A nanobody against a Curtissbacteria ribosomal subunit interface protein

The surface that the binder covered on this ribosomal subunit interface protein, from Candidatus Curtissbacteria, consisted of beta strands and the face of a neighbouring helix. The strands mixed acidic and hydrophobic side chains, while the helix was largely basic. The binder, a nanobody, met this surface mainly through its CDR1 and CDR3 loops.

Target sequence: MKVSITAIHLKEFPKAKEYAQSKIESLAKYHPHLEAVNVRLIGKKSHRGQEQDYYCELIIHIPKHRIEILDSERAINKAIDKAIERAKKTLVRYKEKGISKKHKAAIRAKTVRRI

Starting nanobody sequence: QVQLQESGGGLVQAGGSLRLSCAASERRFMLRAVGWFRQGPGKEREFAAAIDFSEGRTYYADSVKGRFTISRDNDKNTVYLQMNSLKPDDTAVYYCAAARVYVEDDIGDPDLYQYWGQGTQVTVSS

Structure prediction before any mutation:
């Protein structure tokens, strides 16, 4: 499993990176073929506010699927926790789909060009 | 908490057009996808169209390809469904749905969507 953790506007990134790393490593037990997890940790002021919001983006690669998760909280570790819990649920769901060998009809993606 | 509000439904003659809108009430939560689902009389809810918020890719059910166009206005946090060449079979309640998880190849699965609007009625007369 390949792991990449990056940050945008996050002053305490070393601590947040360490926390995210340990949580991401725990995901491997929820899917036997977890290929990669790319993490972006984001600090951002809320719209109109003086409040600081934190975001955790996960891009998770398993065979045949690219999973994207984004969660936010008032603290970076809480945003990480929410994103990880959503990732666990999603990984378990797709492990079970692989076991059943039944697959819902897929709808193919179209590329949208914004020229 | 994300609340979704659909608008733009109504009665239209076959061959006509409507544009549905879906506005999200909270901007603090970044969504990964928005989809439109529809439920006709006596039928199961089915996927119509979706747009992802990462790359802006659009997805359509075969029954609406070439007639429906999904788009997004980032400034207003609003997603639109332009419906052209409407047919009586398009008569349904149309639901806007939003997801915190985007899964390529499975964006038409209603179980991926955590937030749902109340629906707007579209009626296409012959």
């Amino acid at each position: 499993m390949k792991v990449s953790i990056t940050a945008i506007h996050l002053k305490e990134f070393p601590k947040a990176k360490e926390y995210a790393q340990s949580k991401i490593e725990s995901l491997a037990k929820y899917h036997p073929h977890l290929e990669a997890v790319n993490v972006r940790l984001i600090g951002k002021k809320s719209h109109r506010g003086q409040e600081q919001d934190y975001y955790c983006e996960l891009i998770i690669h398993i065979p045949k699927h690219r999973i994207e998760i984004l969660d936010s909280e008032r603290a970076i570790n809480k945003a990480i926790d929410k994103a990880i819990e959503r990732a666990k649920k999603t990984l378990v769901r797709y492990k079970e789909k692989g076991i059943s060998k039944k697959h819902k009809a897929a709808i193919r993606a179209k590329t949208v060009r914004r020229i | 908490q994300v609340q979704l509000q659909e608008s733009g439904g109504g009665l239209v003659q076959a061959g006509g057009s409507l544009r549905l809108s879906c506005a999200a009430s909270e901007r603090r939560f970044m969504l990964r996808a928005v989809g439109w689902f529809r439920q006709g009389p006596g039928k199961e809810r089915e996927f119509a169209a979706a747009i992802d918020f990462s790359e802006g890719r659009t997805y359509y059910a075969d029954s609406v390809k070439g007639r429906f166009t999904i788009s997004r206005d980032n400034d207003k946090n609003t997603v639109y469904l332009q419906m052209n060449s409407l047919k009586p079979d398009d008569t349904a309640v149309y639901y806007c749905a939003a997801a915190r998880v985007y899964v390529e190849d499975d964006i038409g699965d209603p179980d991926l969507y955590q937030y749902w609007g109340q629906g707007t009625q579209v009626t296409v007369s012959s």

Residues are numbered sequentially along each chain, without an antibody numbering scheme. All structures and binding effects here were computed, and only experiments could confirm them. Each round made one substitution in the working design, meaning the best design up to that point, and was judged against it.

Round 1. When Leu112Gln was introduced into CDR3 of the starting design, predicted binding weakened. The leucine had only grazed the target's Arg93 and Tyr94, and with glutamine the binder could not be placed reliably. So light a contact explained little, though the leucine may have helped hold the loop in shape. Leu112 was retained.

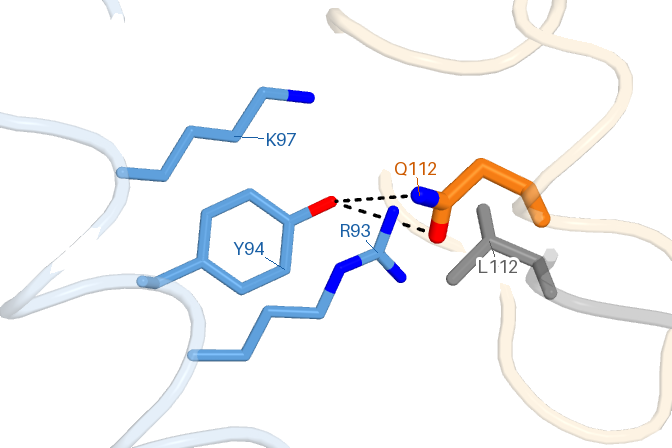
Leu112Gln beside the target's Arg93, Tyr94 and Lys97, with the old side chain in gray, the new one in orange and target residues in blue. Throughout, dashed lines are the polar contacts of just the one model drawn; some don't hold up in repeat predictions, and the text doesn't count them.

Round 2. With Arg32Leu in CDR1, the binder's predicted affinity rose. The arginine had formed salt bridges with the target's Glu57 and Glu68 and rested against Leu70. Leucine gave up the charge pairing and lay against Glu68, Ile69 and Leu70, suggesting that a nonpolar fit on this strand was worth more. The gain came even though the binder's Val103 lost touch with the target's His65, and its Glu104 lost a backbone hydrogen bond to Arg66. Leu32 entered the working design.

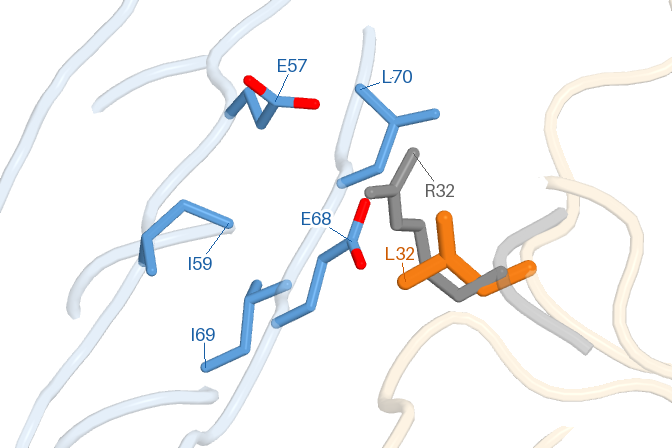
Arg32Leu among the target's Glu57, Ile59, Glu68, Ile69 and Leu70.

Round 3. Once Leu32Lys was made, the binder was expected to grip far more loosely than the working design. Lysine restored the salt bridges with the target's Glu57 and Glu68 but lost contact with Ile69. The binder shifted, breaking the pairings of its Arg100 with the target's Asp71 and its Asp109 with Lys97. Both basic residues tried here had now fared worse than leucine, perhaps because salt bridges repaid too little of the cost of shedding water from a charge. Leucine stayed.

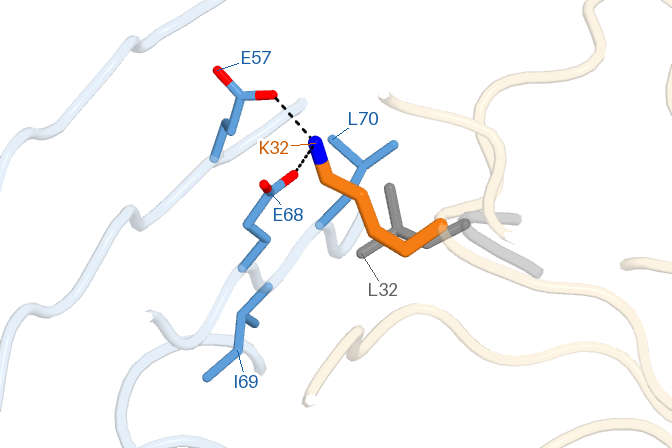
Leu32Lys next to the target's Glu57, Glu68, Ile69 and Leu70.

Round 4. Introducing Asp106Gln into CDR3 sharply weakened predicted binding. The aspartate had sat against the target's Tyr94, hydrogen-bonded to it and formed a salt bridge with Lys97. Glutamine, longer and uncharged, could not form such a bridge, and no dependable binding position emerged. The short acidic side chain appeared to anchor the loop on the helix, and it was kept.

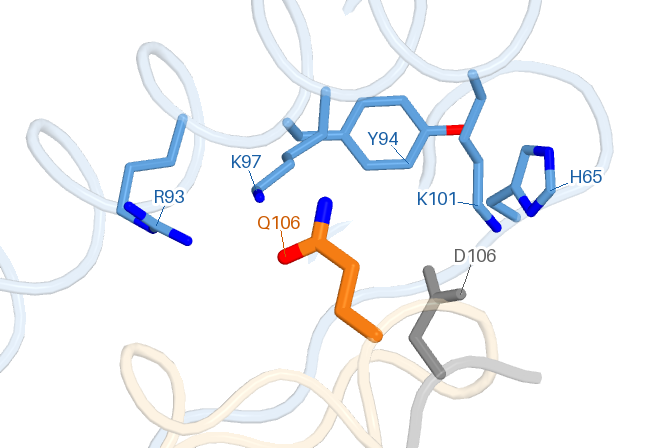
Asp106Gln near the target's His65, Arg93, Tyr94, Lys97 and Lys101.

Round 5. With Val101Ile in CDR3, computed affinity rose substantially. Valine had touched the target's Ile69 and Arg86, whereas isoleucine kept only Arg86, and the binder's Asp109 lost its salt bridge with Lys97. The extra carbon may have fitted better along the nonpolar stem of the arginine, but the contacts did not account for so large a gain. Ile101 was carried forward.

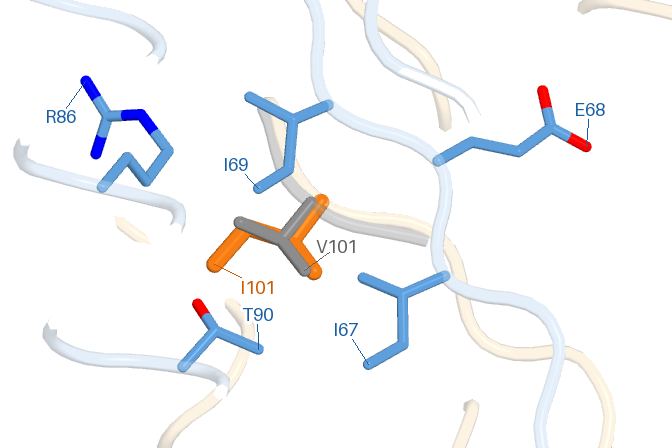
Val101Ile with the target's Ile67, Glu68, Ile69, Arg86 and Thr90.

Round 6. After Met30Ser was made in CDR1, the binder was predicted to hold the target more tightly. Methionine had leaned on the target's Tyr55. Serine kept that contact, added one with Leu70 and hydrogen-bonded to Ser72. The binder moved, bringing its Arg28 against the target's Ser72 and Glu73, so the small polar side chain probably let CDR1 settle closer. This apparently outweighed a lost hydrogen bond from the binder's Arg100 to the target's Leu70 backbone, and the approach of its Arg27 to the target's similarly charged Arg74. Ser30 joined the working design.

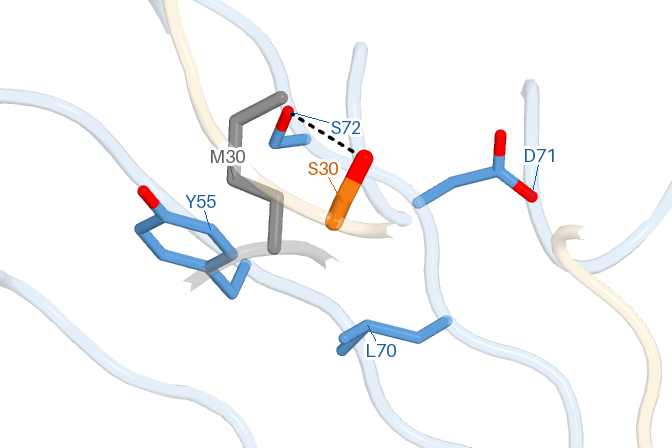
Met30Ser beside the target's Tyr55, Leu70, Asp71 and Ser72.

Round 7. When Tyr102Arg was introduced into CDR3, predicted binding was essentially unchanged. Both residues lay against the target's Glu68 and made a backbone-to-backbone hydrogen bond with it, although the binder's position altered. Arginine added a salt bridge to Glu68 but also came near the target's positive Arg66, and these effects may have cancelled. Tyr102 remained.

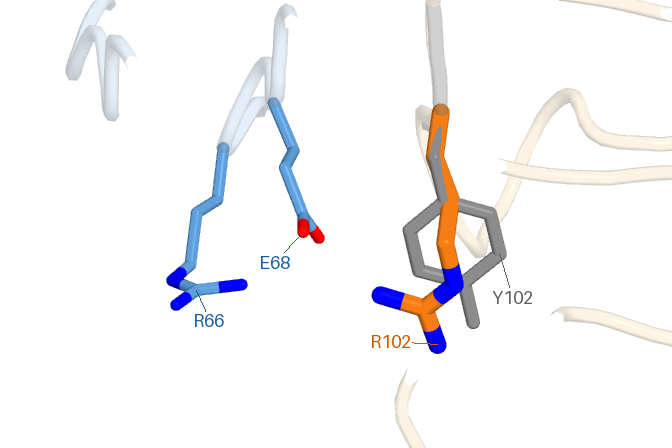
Tyr102Arg alongside the target's Arg66 and Glu68.

Round 8. With Tyr59Ile in CDR2, expected affinity held steady. The tyrosine had touched the target's Ala109 in the starting design, but by this stage it had no lasting contact, and isoleucine made none either. The binder shifted without evident benefit, and Tyr59 was left in place.

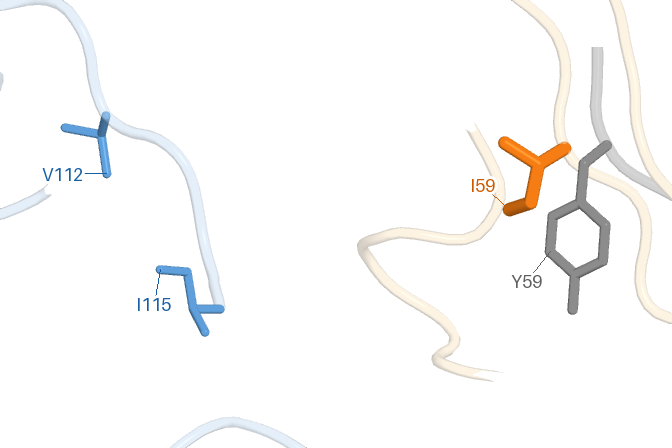
Tyr59Ile with the target's Val112 and Ile115.

Round 9. Once Asp106Tyr was made, the modelled grip became much looser. The new ring rested against the target's Tyr94 but replaced neither the aspartate's hydrogen bond to it nor the salt bridge with Lys97. As the binder moved, its Ser30 lost the hydrogen bond to the target's Ser72, and its Asp109 lost a salt bridge it had by then formed with Arg93. Together with the glutamine result, this pointed to a need for negative charge, a short side chain or both. Asp106 was kept.

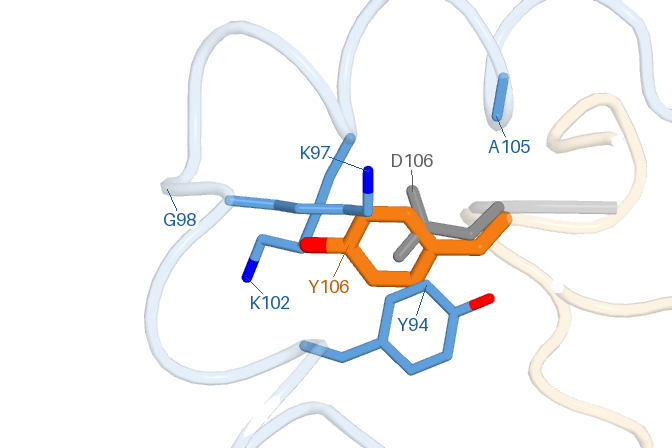
Asp106Tyr near the target's Tyr94, Lys97 and Lys102, with the old binder superimposed on the new pose.

Round 10. Introducing Tyr115Trp at the end of CDR3 greatly weakened predicted binding. Tyrosine had only brushed the target's Arg86, yet with the larger tryptophan the binder had no well-defined placement. That faint contact could hardly explain the loss, and a disturbance at the base of the loop was one possibility. The substitution was dropped.

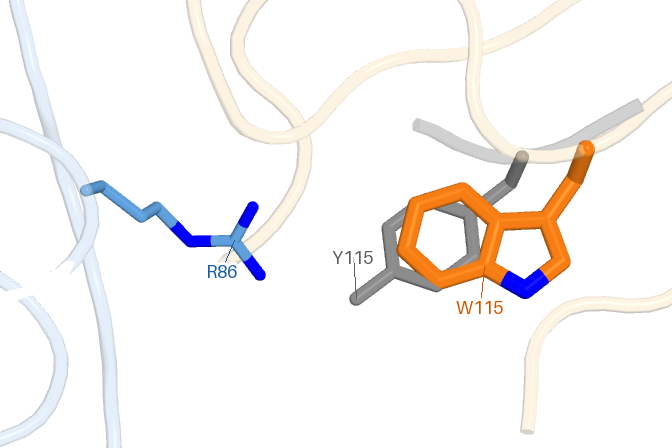
Tyr115Trp near the target's Arg86.

Round 11. With Tyr115Ser, predicted affinity fell steeply. Serine made no persistent contact with the target, losing even the light touch on Arg86, and the binder was displaced. Since both a larger and a smaller residue had fared badly, tyrosine may have been the size needed to support CDR3. It stayed in the working design.

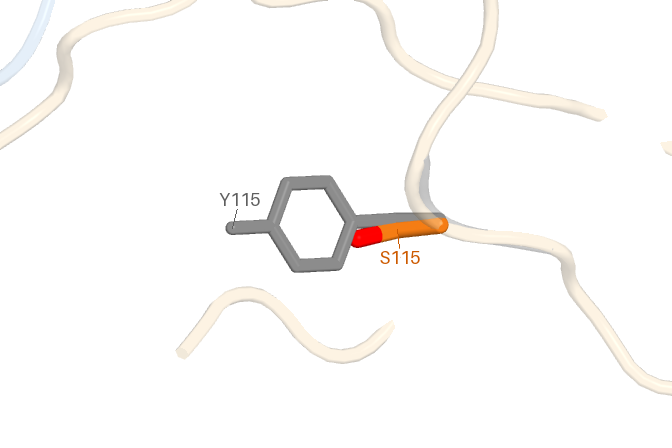
Tyr115Ser, with the old binder superimposed on the new pose and no target residue near enough to show.

Round 12. After Arg27Tyr was made in CDR1, the binder was expected to hold on far more weakly. Arginine had formed a salt bridge with the target's Glu51, despite lying near Arg74, whereas tyrosine only skimmed His47. The binder shifted, its Arg28 left the target's Ser72 and Glu73, and its Ser30 no longer hydrogen-bonded to Ser72. The salt bridge seemed to have held this stretch of CDR1 in position, and Arg27 was retained.

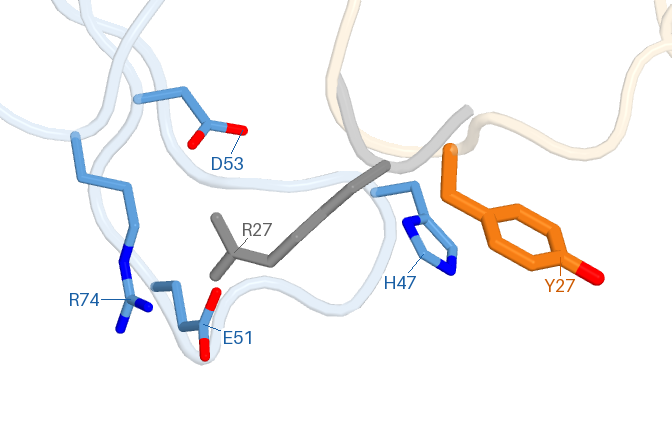
Arg27Tyr among the target's His47, Glu51, Asp53 and Arg74.

Round 13. When Arg27Thr was introduced, computed binding dropped markedly. Threonine made no stable contact, the bridge to the target's Glu51 disappeared, and the binder moved, losing the same Arg28 and Ser30 contacts as in the previous round. The shared pattern suggested that losing arginine's charge and reach mattered more than the size of its replacement. Arg27 again stayed.

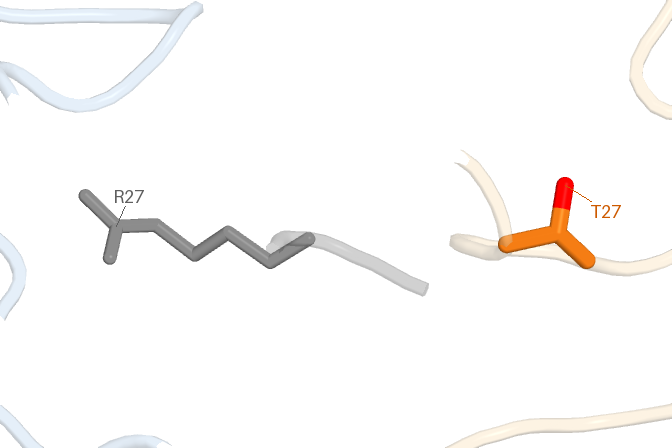
Arg27Thr, with the old binder overlaid on the new pose and no target residue within drawing range.

Round 14. With Ile107Met in CDR3, predicted affinity stayed about level. Neither side chain engaged the target consistently. A shift of the binder returned its Val103 to the target's His65, with no clear advantage, so Ile107 was kept.

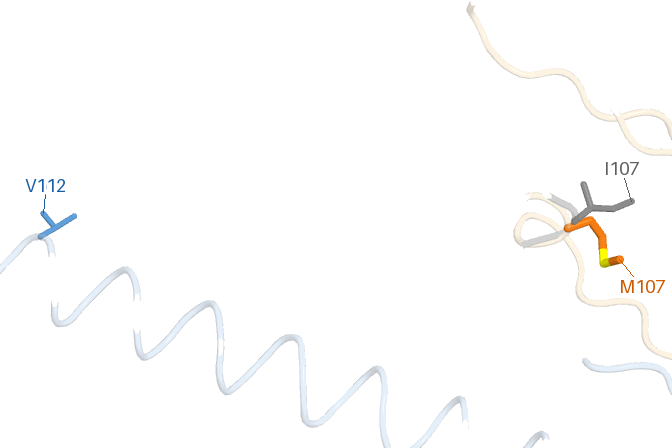
Ile107Met with the target's Val112.

Round 15. Once Leu32Phe was made, the predicted grip loosened greatly. Phenylalanine kept none of leucine's contacts with the target's Glu68, Ile69 and Leu70. The binder repositioned so that its Leu31 met the target's Tyr55 and Leu70, while its Arg28 left Asp53 and Glu73 and hydrogen-bonded to the Ser72 backbone. Hydrophobicity alone was evidently insufficient, and the rigid ring was probably too bulky for the site. Leu32 remained.

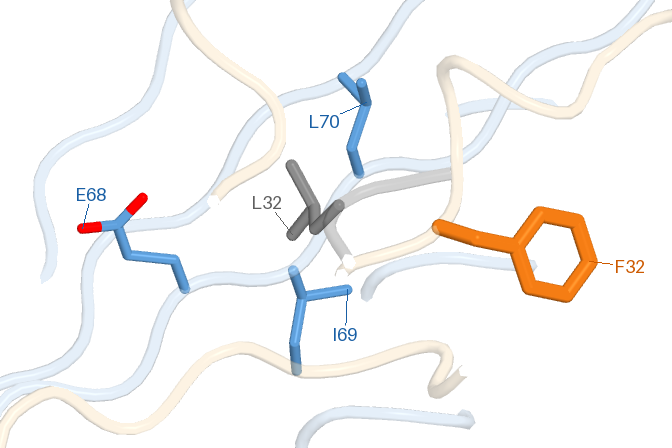
Leu32Phe beside the target's Glu68, Ile69 and Leu70.

The best design overall was the one reached in round 6, carrying Met30Ser, Arg32Leu and Val101Ile. It was predicted to bind far better than the starting nanobody, and its interface was modelled with confidence.

Final nanobody sequence: QVQLQESGGGLVQAGGSLRLSCAASERRFSLLAVGWFRQGPGKEREFAAAIDFSEGRTYYADSVKGRFTISRDNDKNTVYLQMNSLKPDDTAVYYCAAARIYVEDDIGDPDLYQYWGQGTQVTVSS

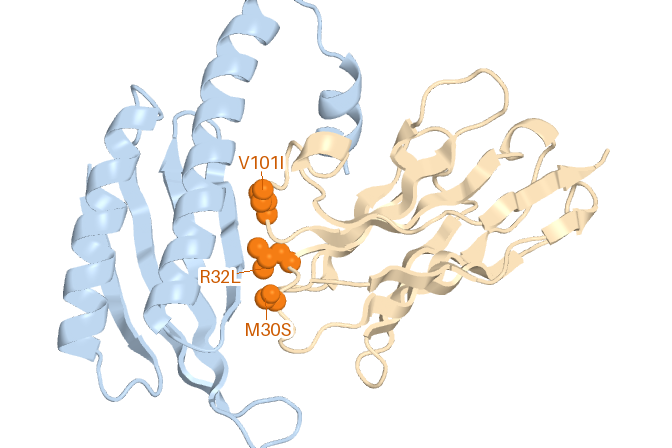
The whole final complex, with the target in pale blue, the binder in pale orange and the side chains that differ from the start as orange spheres.

Along the target's strands, the predictions favored a small polar residue at binder position 30, with serine bonding to Ser72, and a medium aliphatic one at 32, with leucine lying across Glu68, Ile69 and Leu70. They favored isoleucine over valine at 101, against the target's Arg86. Charge appeared most useful on either side of this centre, where the binder's Arg27 paired with the target's Glu51 and its Asp106 engaged Tyr94 and Lys97.

The modelled interface also rested on backbone hydrogen bonds from binder positions 100 and 102 to the target's Leu70 and Glu68. Further salt bridges joined the binder's Arg28 to Glu73, Arg100 to Asp71, and Asp109 and Asp111 to Arg93, though these binder residues were never varied. Binder positions 59, 102 and 107 tolerated the one alternative tried at each. The predictions argued against a basic or aromatic residue at 32, neutral replacements for Arg27 or Asp106, and casual changes to the binder's Leu112 and Tyr115, which mattered more than their slight contacts suggested.